The target here is the tRNA-binding domain of methionine-tRNA ligase from Chlorobium limicola, an enzyme that attaches methionine to its tRNA. The binder is a small helical protein of 76 residues. Every structure and every binding outcome below is computed by a model; none has been measured.

Target sequence: DFLKVDLRVATVLGAEKVKKAGKLLKLQLKVGTEARQVLAGIAQFYSPEEMVGKQVVLVANLAERTIRGEISQGMILAVEGADGRLCVVEPVGDEINGQQIQ
Starting design: MSFKELMREFLRHVDAGDERGAKRVSNEFYAAAARSEADDRMARAHNRYVNALKNPEDYSPEEREAARREYERVAQ

The starting design is modelled to sit on the target mainly through its second and third helices. On helix 2, the binder's Tyr30 rests against the target's Leu13, Gly14 and Gln28, while Ala34 lies close to the target's Lys30, Glu34 and Ala35. On helix 3, Arg44 touches the target's Val52, and Asn47 and Asn51 both reach the backbone of the target's Ala15. Charged pairs ring this core: the binder's Lys23 with the target's Glu70, Lys54 with Glu16, and Asp58 with Lys17. In the loop after helix 3, Tyr59 hydrogen-bonds to the target's Glu49. Each step below changes the running best, which at first is this design.

Is the Glu37Lys + Asn47Ser + Asn51Asp variant predicted to bind the target more strongly? Yes, it is predicted to bind more strongly, and it becomes the running best. Residue 37 sits in a loop with no steady target contact before or after. On helix 3, Ser47 keeps the side-chain hydrogen bond to the backbone of the target's Ala15 but gives up contact with Ala15 and Val52. Asp51 moves its hydrogen bond from the backbone of Ala15 to that of Lys17, and now also touches Pro48. Since the three mutations arrive together, none can be credited alone.

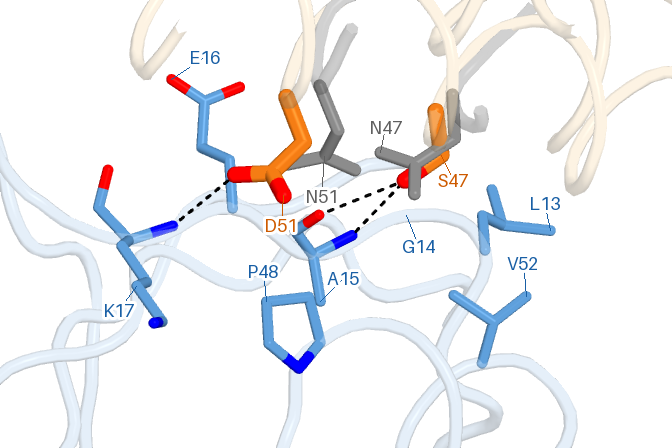
Asn47Ser and Asn51Asp in close-up, old side chains gray, new ones orange, and target residues including Gly14, Ala15, Glu16 and Lys17 blue. Each close-up shows one of several predicted models, with close polar atoms joined by dashes; the text goes by what most predictions agree on, which may be fewer bonds.

Claim: the Arg44Lys + Asp51Thr + Lys54Arg variant and the running best bind the target about equally. True or false? False; the variant is predicted to bind worse, so the running best stays. All three residues are on helix 3. Lys44 still touches the target's Val52 but loses Arg44's hydrogen bond to its backbone. Thr51 bonds to the backbone of Ala15 instead of Lys17 and leaves Glu16. Arg54 keeps the salt bridge with Glu16, but the backbone hydrogen bond to Lys19 goes. The lost hydrogen bonds may contribute, though the mutations can't be separated.

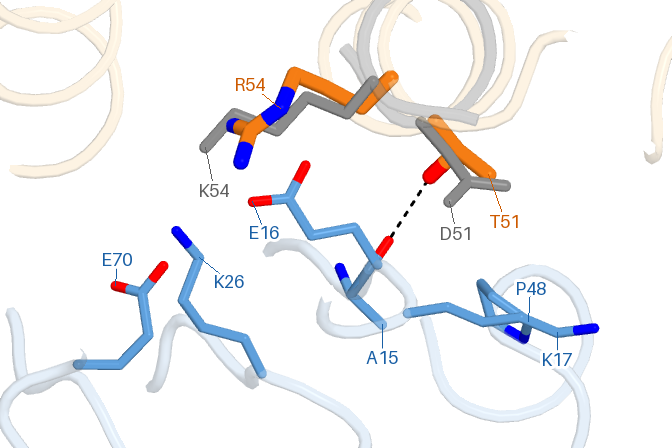
Asp51Thr and Lys54Arg in close-up, with target residues including Ala15, Glu16, Lys17 and Pro48.

Does Arg44Trp disrupt the binder's association with the target? Yes, the model expects weaker association, and the mutation is not carried forward. Arg44, on helix 3, touches the target's Val52 and hydrogen-bonds to its backbone. Trp44 still lies against Val52 and adds contact with Glu49, but that hydrogen bond is gone. A likely reason is that the broad aromatic surface does not make up for the lost polar contact.

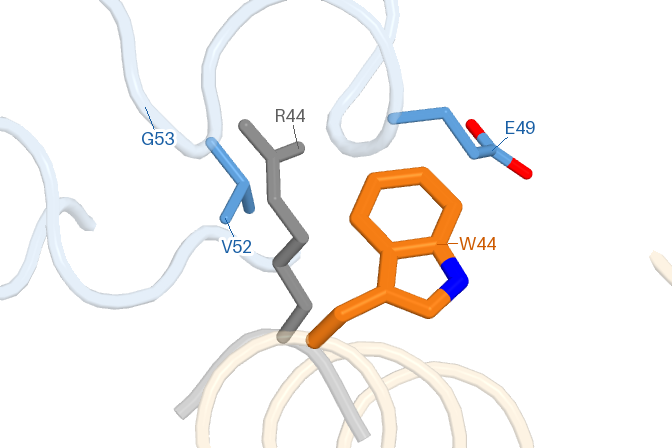
Arg44Trp in close-up, with the target's Glu49, Val52 and Gly53.

Asp51Ser: keep or toss, binding-wise? Keep; predicted binding improves, and Ser51 enters the running best. On helix 3, Asp51 touches the target's Glu16 and Pro48 and hydrogen-bonds to the backbone of Lys17. Ser51 retains only the contact with Glu16. Two salt bridges nearby also disappear, Lys54 with Glu16 and Asp58 with Lys17, while Tyr59 regains its hydrogen bond to Glu49. On contacts alone this looks like a loss. One plausible inference is that removing a negative charge from beside the target's Glu16 relieves repulsion.

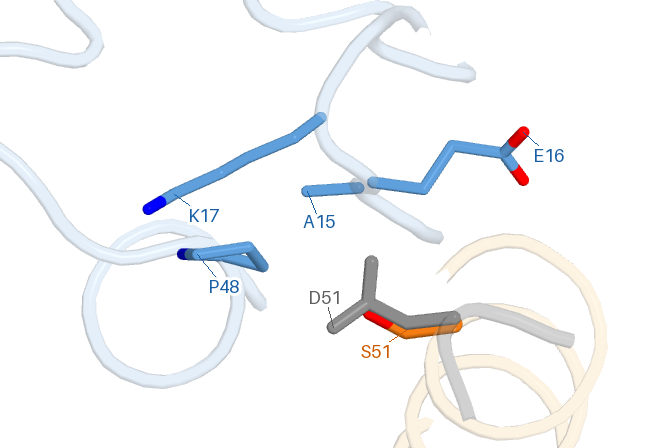
Asp51Ser in close-up, with the target's Ala15, Glu16, Lys17 and Pro48.

Say whether Tyr30Lys + Ala31Thr + Arg48Ala raises binding. It doesn't; it is predicted to lower it by a wide margin, and the running best stands. On helix 2, Tyr30 covers the target's Leu13, Gly14 and Gln28, and its neighbor Ala31 makes only a slight contact with Ala35. On helix 3, Arg48 forms a salt bridge with Glu49. The model settles on no reliable placement for the variant, so there are no new contacts to compare. Losing both an aromatic ring and a charged pair could plausibly hurt, but the shares are unknown.

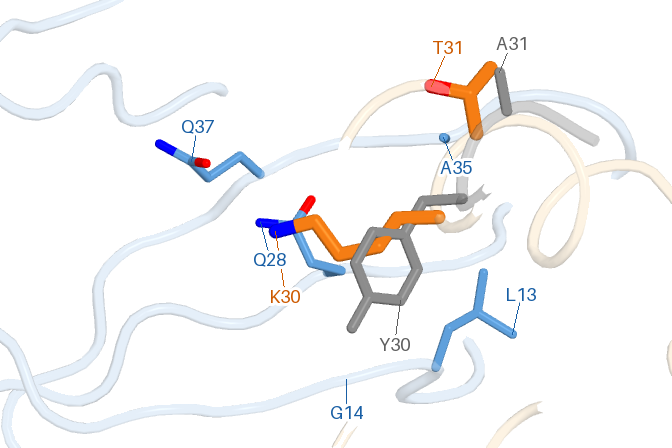
Tyr30Lys and Ala31Thr laid onto the earlier design's pose, with target residues including Leu13, Gly14, Gln28 and Ala35.

Choose one label for Ser47Val: beneficial, detrimental, or neutral. Detrimental, and strongly so by prediction; Ser47 stays. This helix 3 serine touches the target's Gly14 and hydrogen-bonds to the backbone of Ala15. Val47 gains contact with Pro48 and Val52 but cannot make that hydrogen bond. Elsewhere, Lys54 and Asp58 recover their salt bridges with Glu16 and Lys17, while Asn55 loses its hydrogen bond to the backbone of Lys17. The likeliest reading is that a bulkier, nonpolar side chain suits this spot poorly.

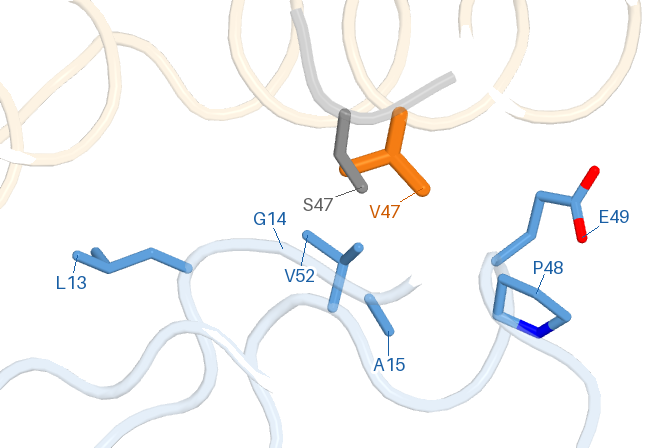
Ser47Val in close-up, with target residues including Gly14, Ala15, Pro48 and Val52.

Is the Ser47Asn variant predicted to bind the target more strongly? No, it is predicted to bind far more weakly, and Ser47 stays again. This restores the starting design's residue in the present background. Asn47 is modelled with the same contacts as Ser47: it touches the target's Gly14 and hydrogen-bonds to the backbone of Ala15. The contacts therefore don't explain the drop. Asparagine is larger than serine, so a tight fit is possible, but that is only an inference.

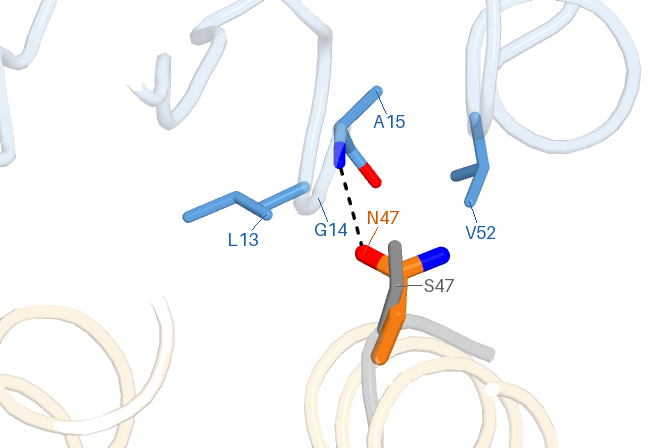
Ser47Asn in close-up, with the target's Leu13, Gly14, Ala15 and Val52.

Claim: the Tyr30His + Ala43Gly + Pro56Phe variant and the running best bind the target about equally. True or false? False; the variant is predicted to bind much worse and is set aside. Tyr30 supplies broad contact with the target's Leu13, Gly14 and Gln28 from helix 2. Ala43, on helix 3, only grazes Leu13, and Pro56, in the loop beyond, only grazes Lys19. No dependable pose emerges for the variant. Histidine's smaller ring may cover less of the patch around Leu13, but any of the three mutations could be responsible.

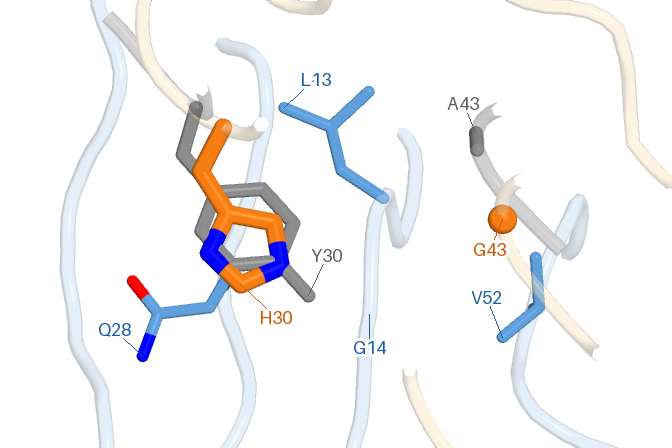
Tyr30His and Ala43Gly in close-up, with the target's Leu13, Gly14, Gln28 and Val52.

Does Tyr30Arg + Ala43Arg + Asn55Tyr disrupt the binder's association with the target? Yes, severely, according to the prediction, and the running best is unchanged. Tyr30 and Ala43 both face the target's Leu13, the first broadly and the second lightly. Asn55, in the loop after helix 3, hydrogen-bonds to the backbone of Lys17. The variant's placement is too uncertain to read. Two positive charges arriving near a nonpolar leucine may be part of the trouble, though the blame can't be divided.

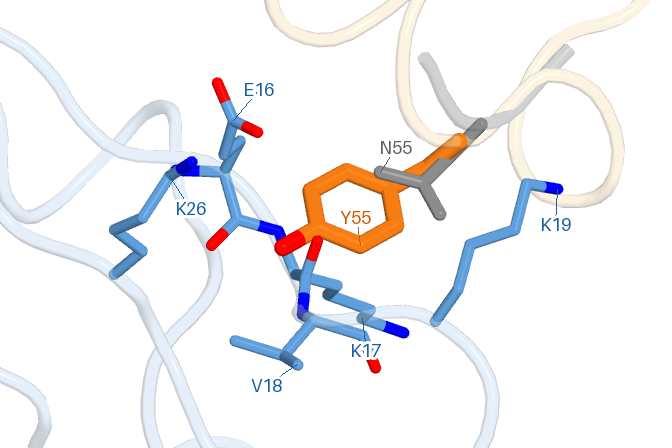
Asn55Tyr laid onto the earlier design's pose, with target residues including Glu16, Lys17 and Lys19.

Ala43Leu: keep or toss, binding-wise? Keep; binding is predicted to improve, and Leu43 joins the running best. Ala43 on helix 3 is too short to do more than graze the target's Leu13. Leu43 makes full contact with it, and no other contact is reported to change. Here the inference is simple: a larger nonpolar side chain meets a nonpolar partner.

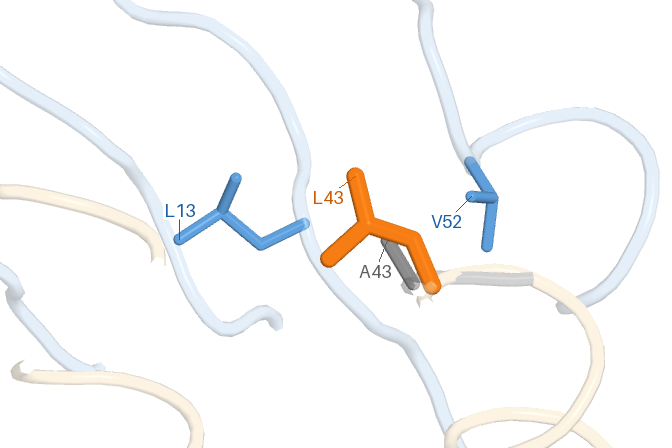
Ala43Leu in close-up, with the target's Leu13 and Val52.

Say whether Ser47Val raises binding now that Leu43 is in place. It doesn't; it is predicted to lower it, though less drastically than in the earlier background, and Ser47 remains. Val47 touches the target's Gly14, Pro48, Glu49 and Val52, more residues than Ser47 does, yet again lacks the hydrogen bond to the backbone of Ala15. Arg44 gains a hydrogen bond to the backbone of Glu49, and the salt bridges of Lys54 with Glu16 and Asp58 with Lys17 return, while Asn55 loses its bond to Lys17. As before, the extra nonpolar bulk seems a poor trade for a small polar side chain.

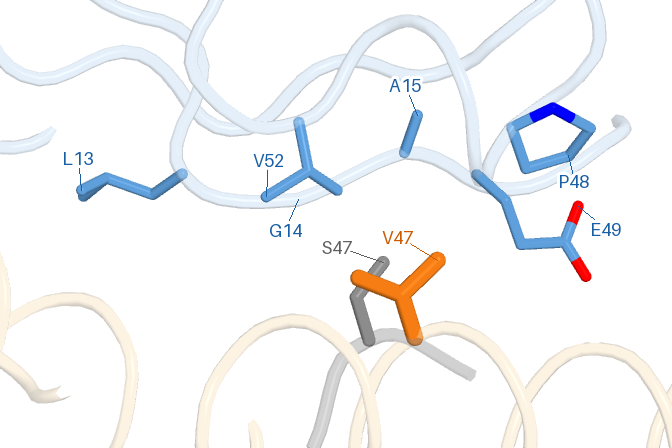
Ser47Val in the Leu43 background, with target residues including Gly14, Ala15, Glu49 and Val52.

Choose one label for Leu43Arg: beneficial, detrimental, or neutral. Detrimental, by a large predicted margin, so Leu43 stays. Both side chains are modelled against the target's Leu13, so the presence of contact does not separate them. Their character does: arginine puts a positive charge where leucine offers a nonpolar surface, which probably suits the target's leucine far less.

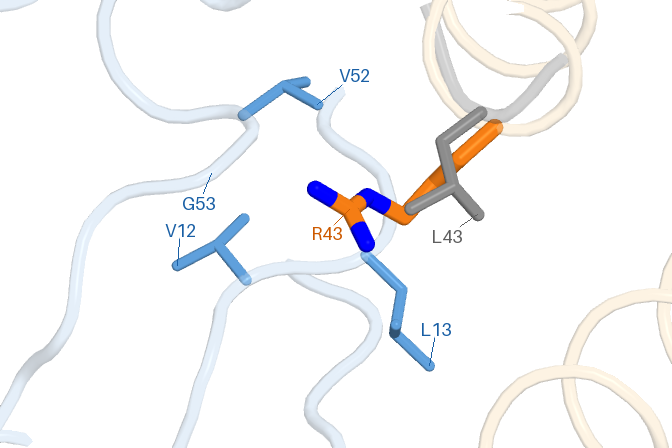
Leu43Arg in close-up, with the target's Val12, Leu13, Val52 and Gly53.

Is the Ala31Gln + Ala34Asp + Arg35Leu variant predicted to bind the target more strongly? No, it is predicted to bind far more weakly, and it is not carried forward. These are helix 2 residues. Ala34 lies against the target's Lys30, Glu34 and Ala35, and its backbone hydrogen-bonds to Lys30. Ala31 and Arg35 make only marginal contacts nearby. The model finds no trustworthy arrangement for the variant. Asp34 would bring a negative charge close to the target's Glu34, a possible cause, but the three mutations are not separated.

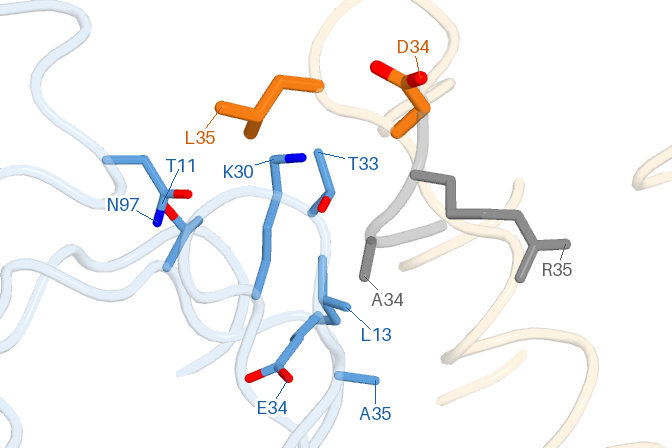
Ala34Asp and Arg35Leu laid onto the earlier design's pose, with target residues including Lys30, Thr33, Glu34 and Ala35.

Claim: the Phe3Leu variant and the running best bind the target about equally. True or false? True, about equally, by prediction; the running best is kept as it is. Residue 3 is on helix 1 and has no steady target contact as either phenylalanine or leucine. The one reported change is that Ala33, on helix 2, no longer touches the target's Leu13. A residue away from the interface would be expected to matter little to it.

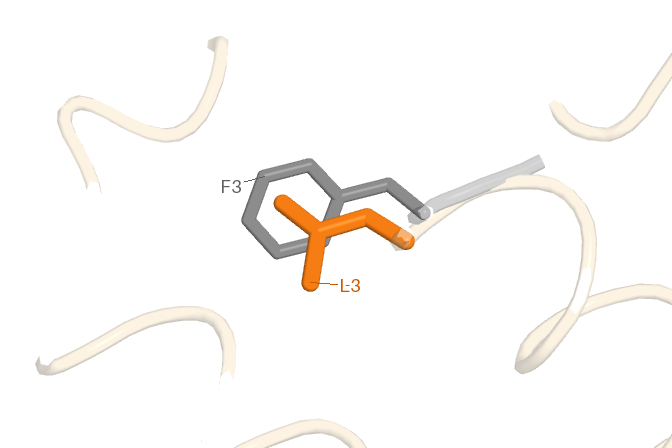
Phe3Leu in close-up, with no target residue near enough to be drawn.

Does Tyr30Trp + Ala33Leu + Glu57Ala disrupt the binder's association with the target? Yes, a large loss is predicted, and the running best holds. Tyr30 and Ala33 both contact the target's Leu13 from helix 2, and Glu57, in the loop after helix 3, forms a salt bridge with Lys19. The variant yields no pose worth interpreting. Two larger side chains may crowd helix 2, and alanine cannot replace the salt bridge; which matters more is unknown.

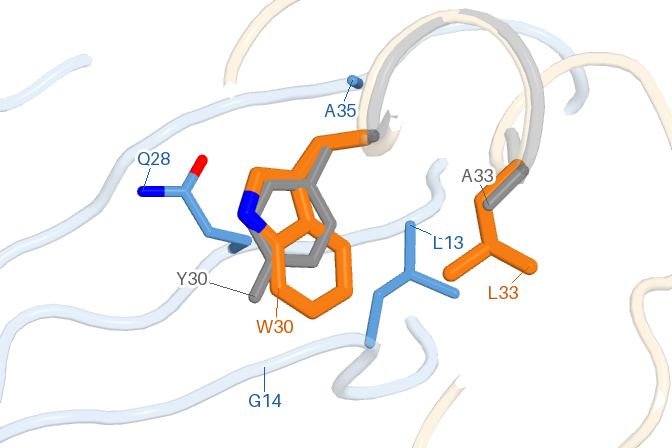
Tyr30Trp and Ala33Leu laid onto the earlier design's pose, with the target's Leu13, Gly14, Gln28 and Ala35.

Ala33Val + Leu43Trp + Ser47Leu: keep or toss, binding-wise? Toss; binding is predicted to worsen greatly. Ala33 and Leu43 both touch the target's Leu13, and Ser47 touches Gly14 while hydrogen-bonding to the backbone of Ala15. The model gives no firm placement for the variant. All three replacements are bulkier, so overcrowding is a reasonable inference, and Leu47 also cannot make the serine's hydrogen bond. The individual effects stay hidden.

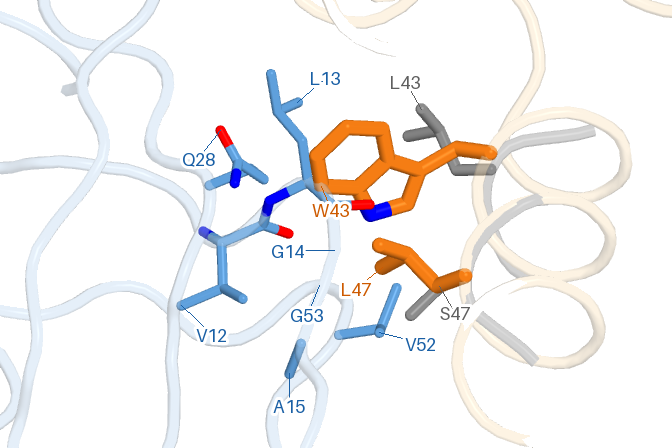
Leu43Trp and Ser47Leu laid onto the earlier design's pose, with target residues including Leu13, Gly14, Ala15 and Val52.

Say whether Tyr59Leu raises binding. It doesn't; predicted binding is flat, and Tyr59 is retained. This loop residue hydrogen-bonds to the target's Glu49, whereas Leu59 has no steady target contact. Meanwhile Ser51 gains a hydrogen bond to the backbone of Ala15. That gain may offset the loss, or the tyrosine's bond may simply contribute little.

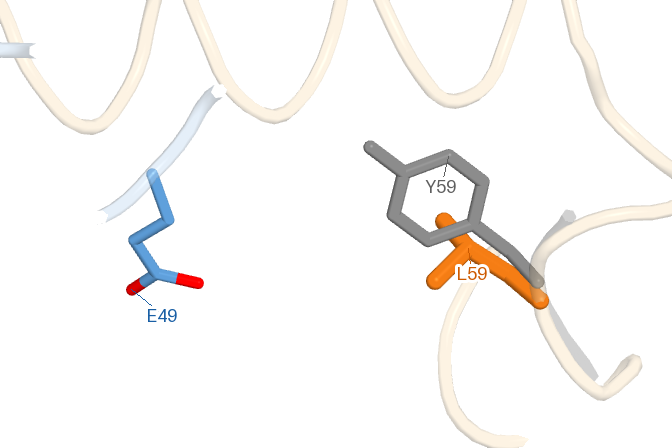
Tyr59Leu in close-up, with the target's Glu49.

Choose one label for Ala34Leu: beneficial, detrimental, or neutral. Detrimental, with a large predicted loss, so Ala34 stays. Leu34 keeps the backbone hydrogen bond to the target's Lys30 and reaches Leu13, but leaves Glu34. Leu43 gains contact with Val52, and Ser51 gains a hydrogen bond to the backbone of Lys17. On the other side, Lys54 loses its backbone hydrogen bond to Lys19, Glu57 its salt bridge with Lys19, and Tyr59 its bond to Glu49. A larger side chain probably shifts the binder enough to loosen these outer contacts.

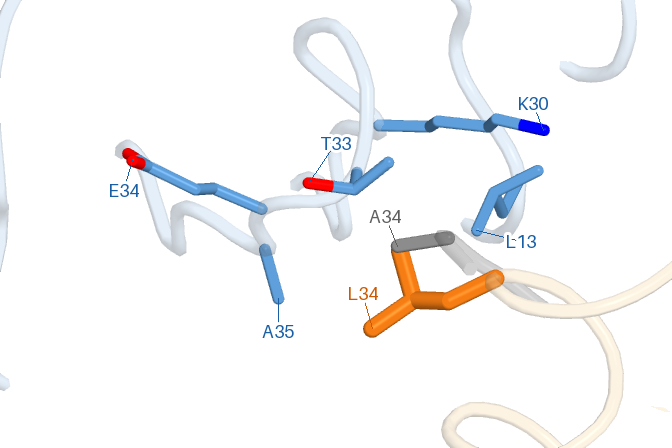
Ala34Leu in close-up, with target residues including Leu13, Lys30, Glu34 and Ala35.

The overall best is therefore the running best that came with Ala43Leu. It differs from the starting design by Glu37Lys, Ala43Leu, Asn47Ser and Asn51Ser, and is predicted to bind far better.

Final design: MSFKELMREFLRHVDAGDERGAKRVSNEFYAAAARSKADDRMLRAHSRYVSALKNPEDYSPEEREAARREYERVAQ

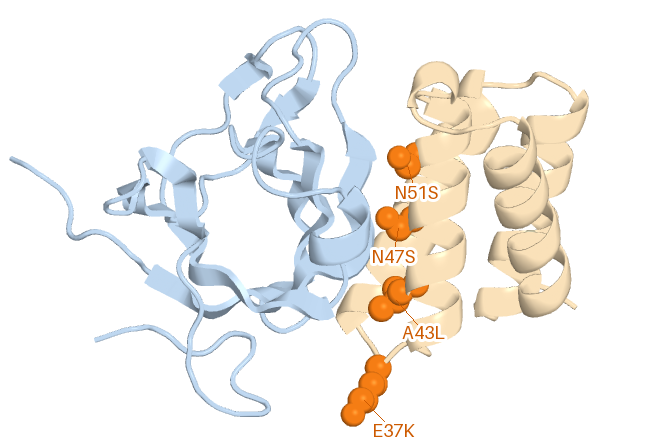
The whole final complex, target pale blue and binder pale orange, with the side chains that differ from the start shown as orange spheres.

What does this target want from a binder? The predictions favor a compact nonpolar center around the target's Leu13. At position 43, leucine is the best side chain seen: alanine is weaker, and arginine is much worse when tested alone. Tyrosine at 30 looks valuable, since every variant replacing it is predicted to fare far worse, but each also carried other mutations. Position 34 favors alanine, with leucine alone costing a great deal. Alanine at 33 is probably best left small too, though that was tested only in combination.

Around this center, the predictions favor modest polar side chains on helix 3. Serine at 47 outdoes asparagine and valine in single swaps, so small size seems to matter as well as the hydrogen bond to Ala15. Serine at 51 outdoes aspartate next to the target's Glu16. Arginine at 44 is better than tryptophan, and it bonds to the backbone of Val52. Arg48 opposite Glu49 and Glu57 opposite Lys19 are sensible charge pairs to preserve, although neither was tested alone.

The main things to avoid are charge against Leu13 and added bulk at 34 or 47. A longer list of contacts is not a reliable guide either: Val47 touches more of the target than Ser47 and is still predicted to bind worse. Positions 3 and 59 appear tolerant of leucine, which leaves some freedom there.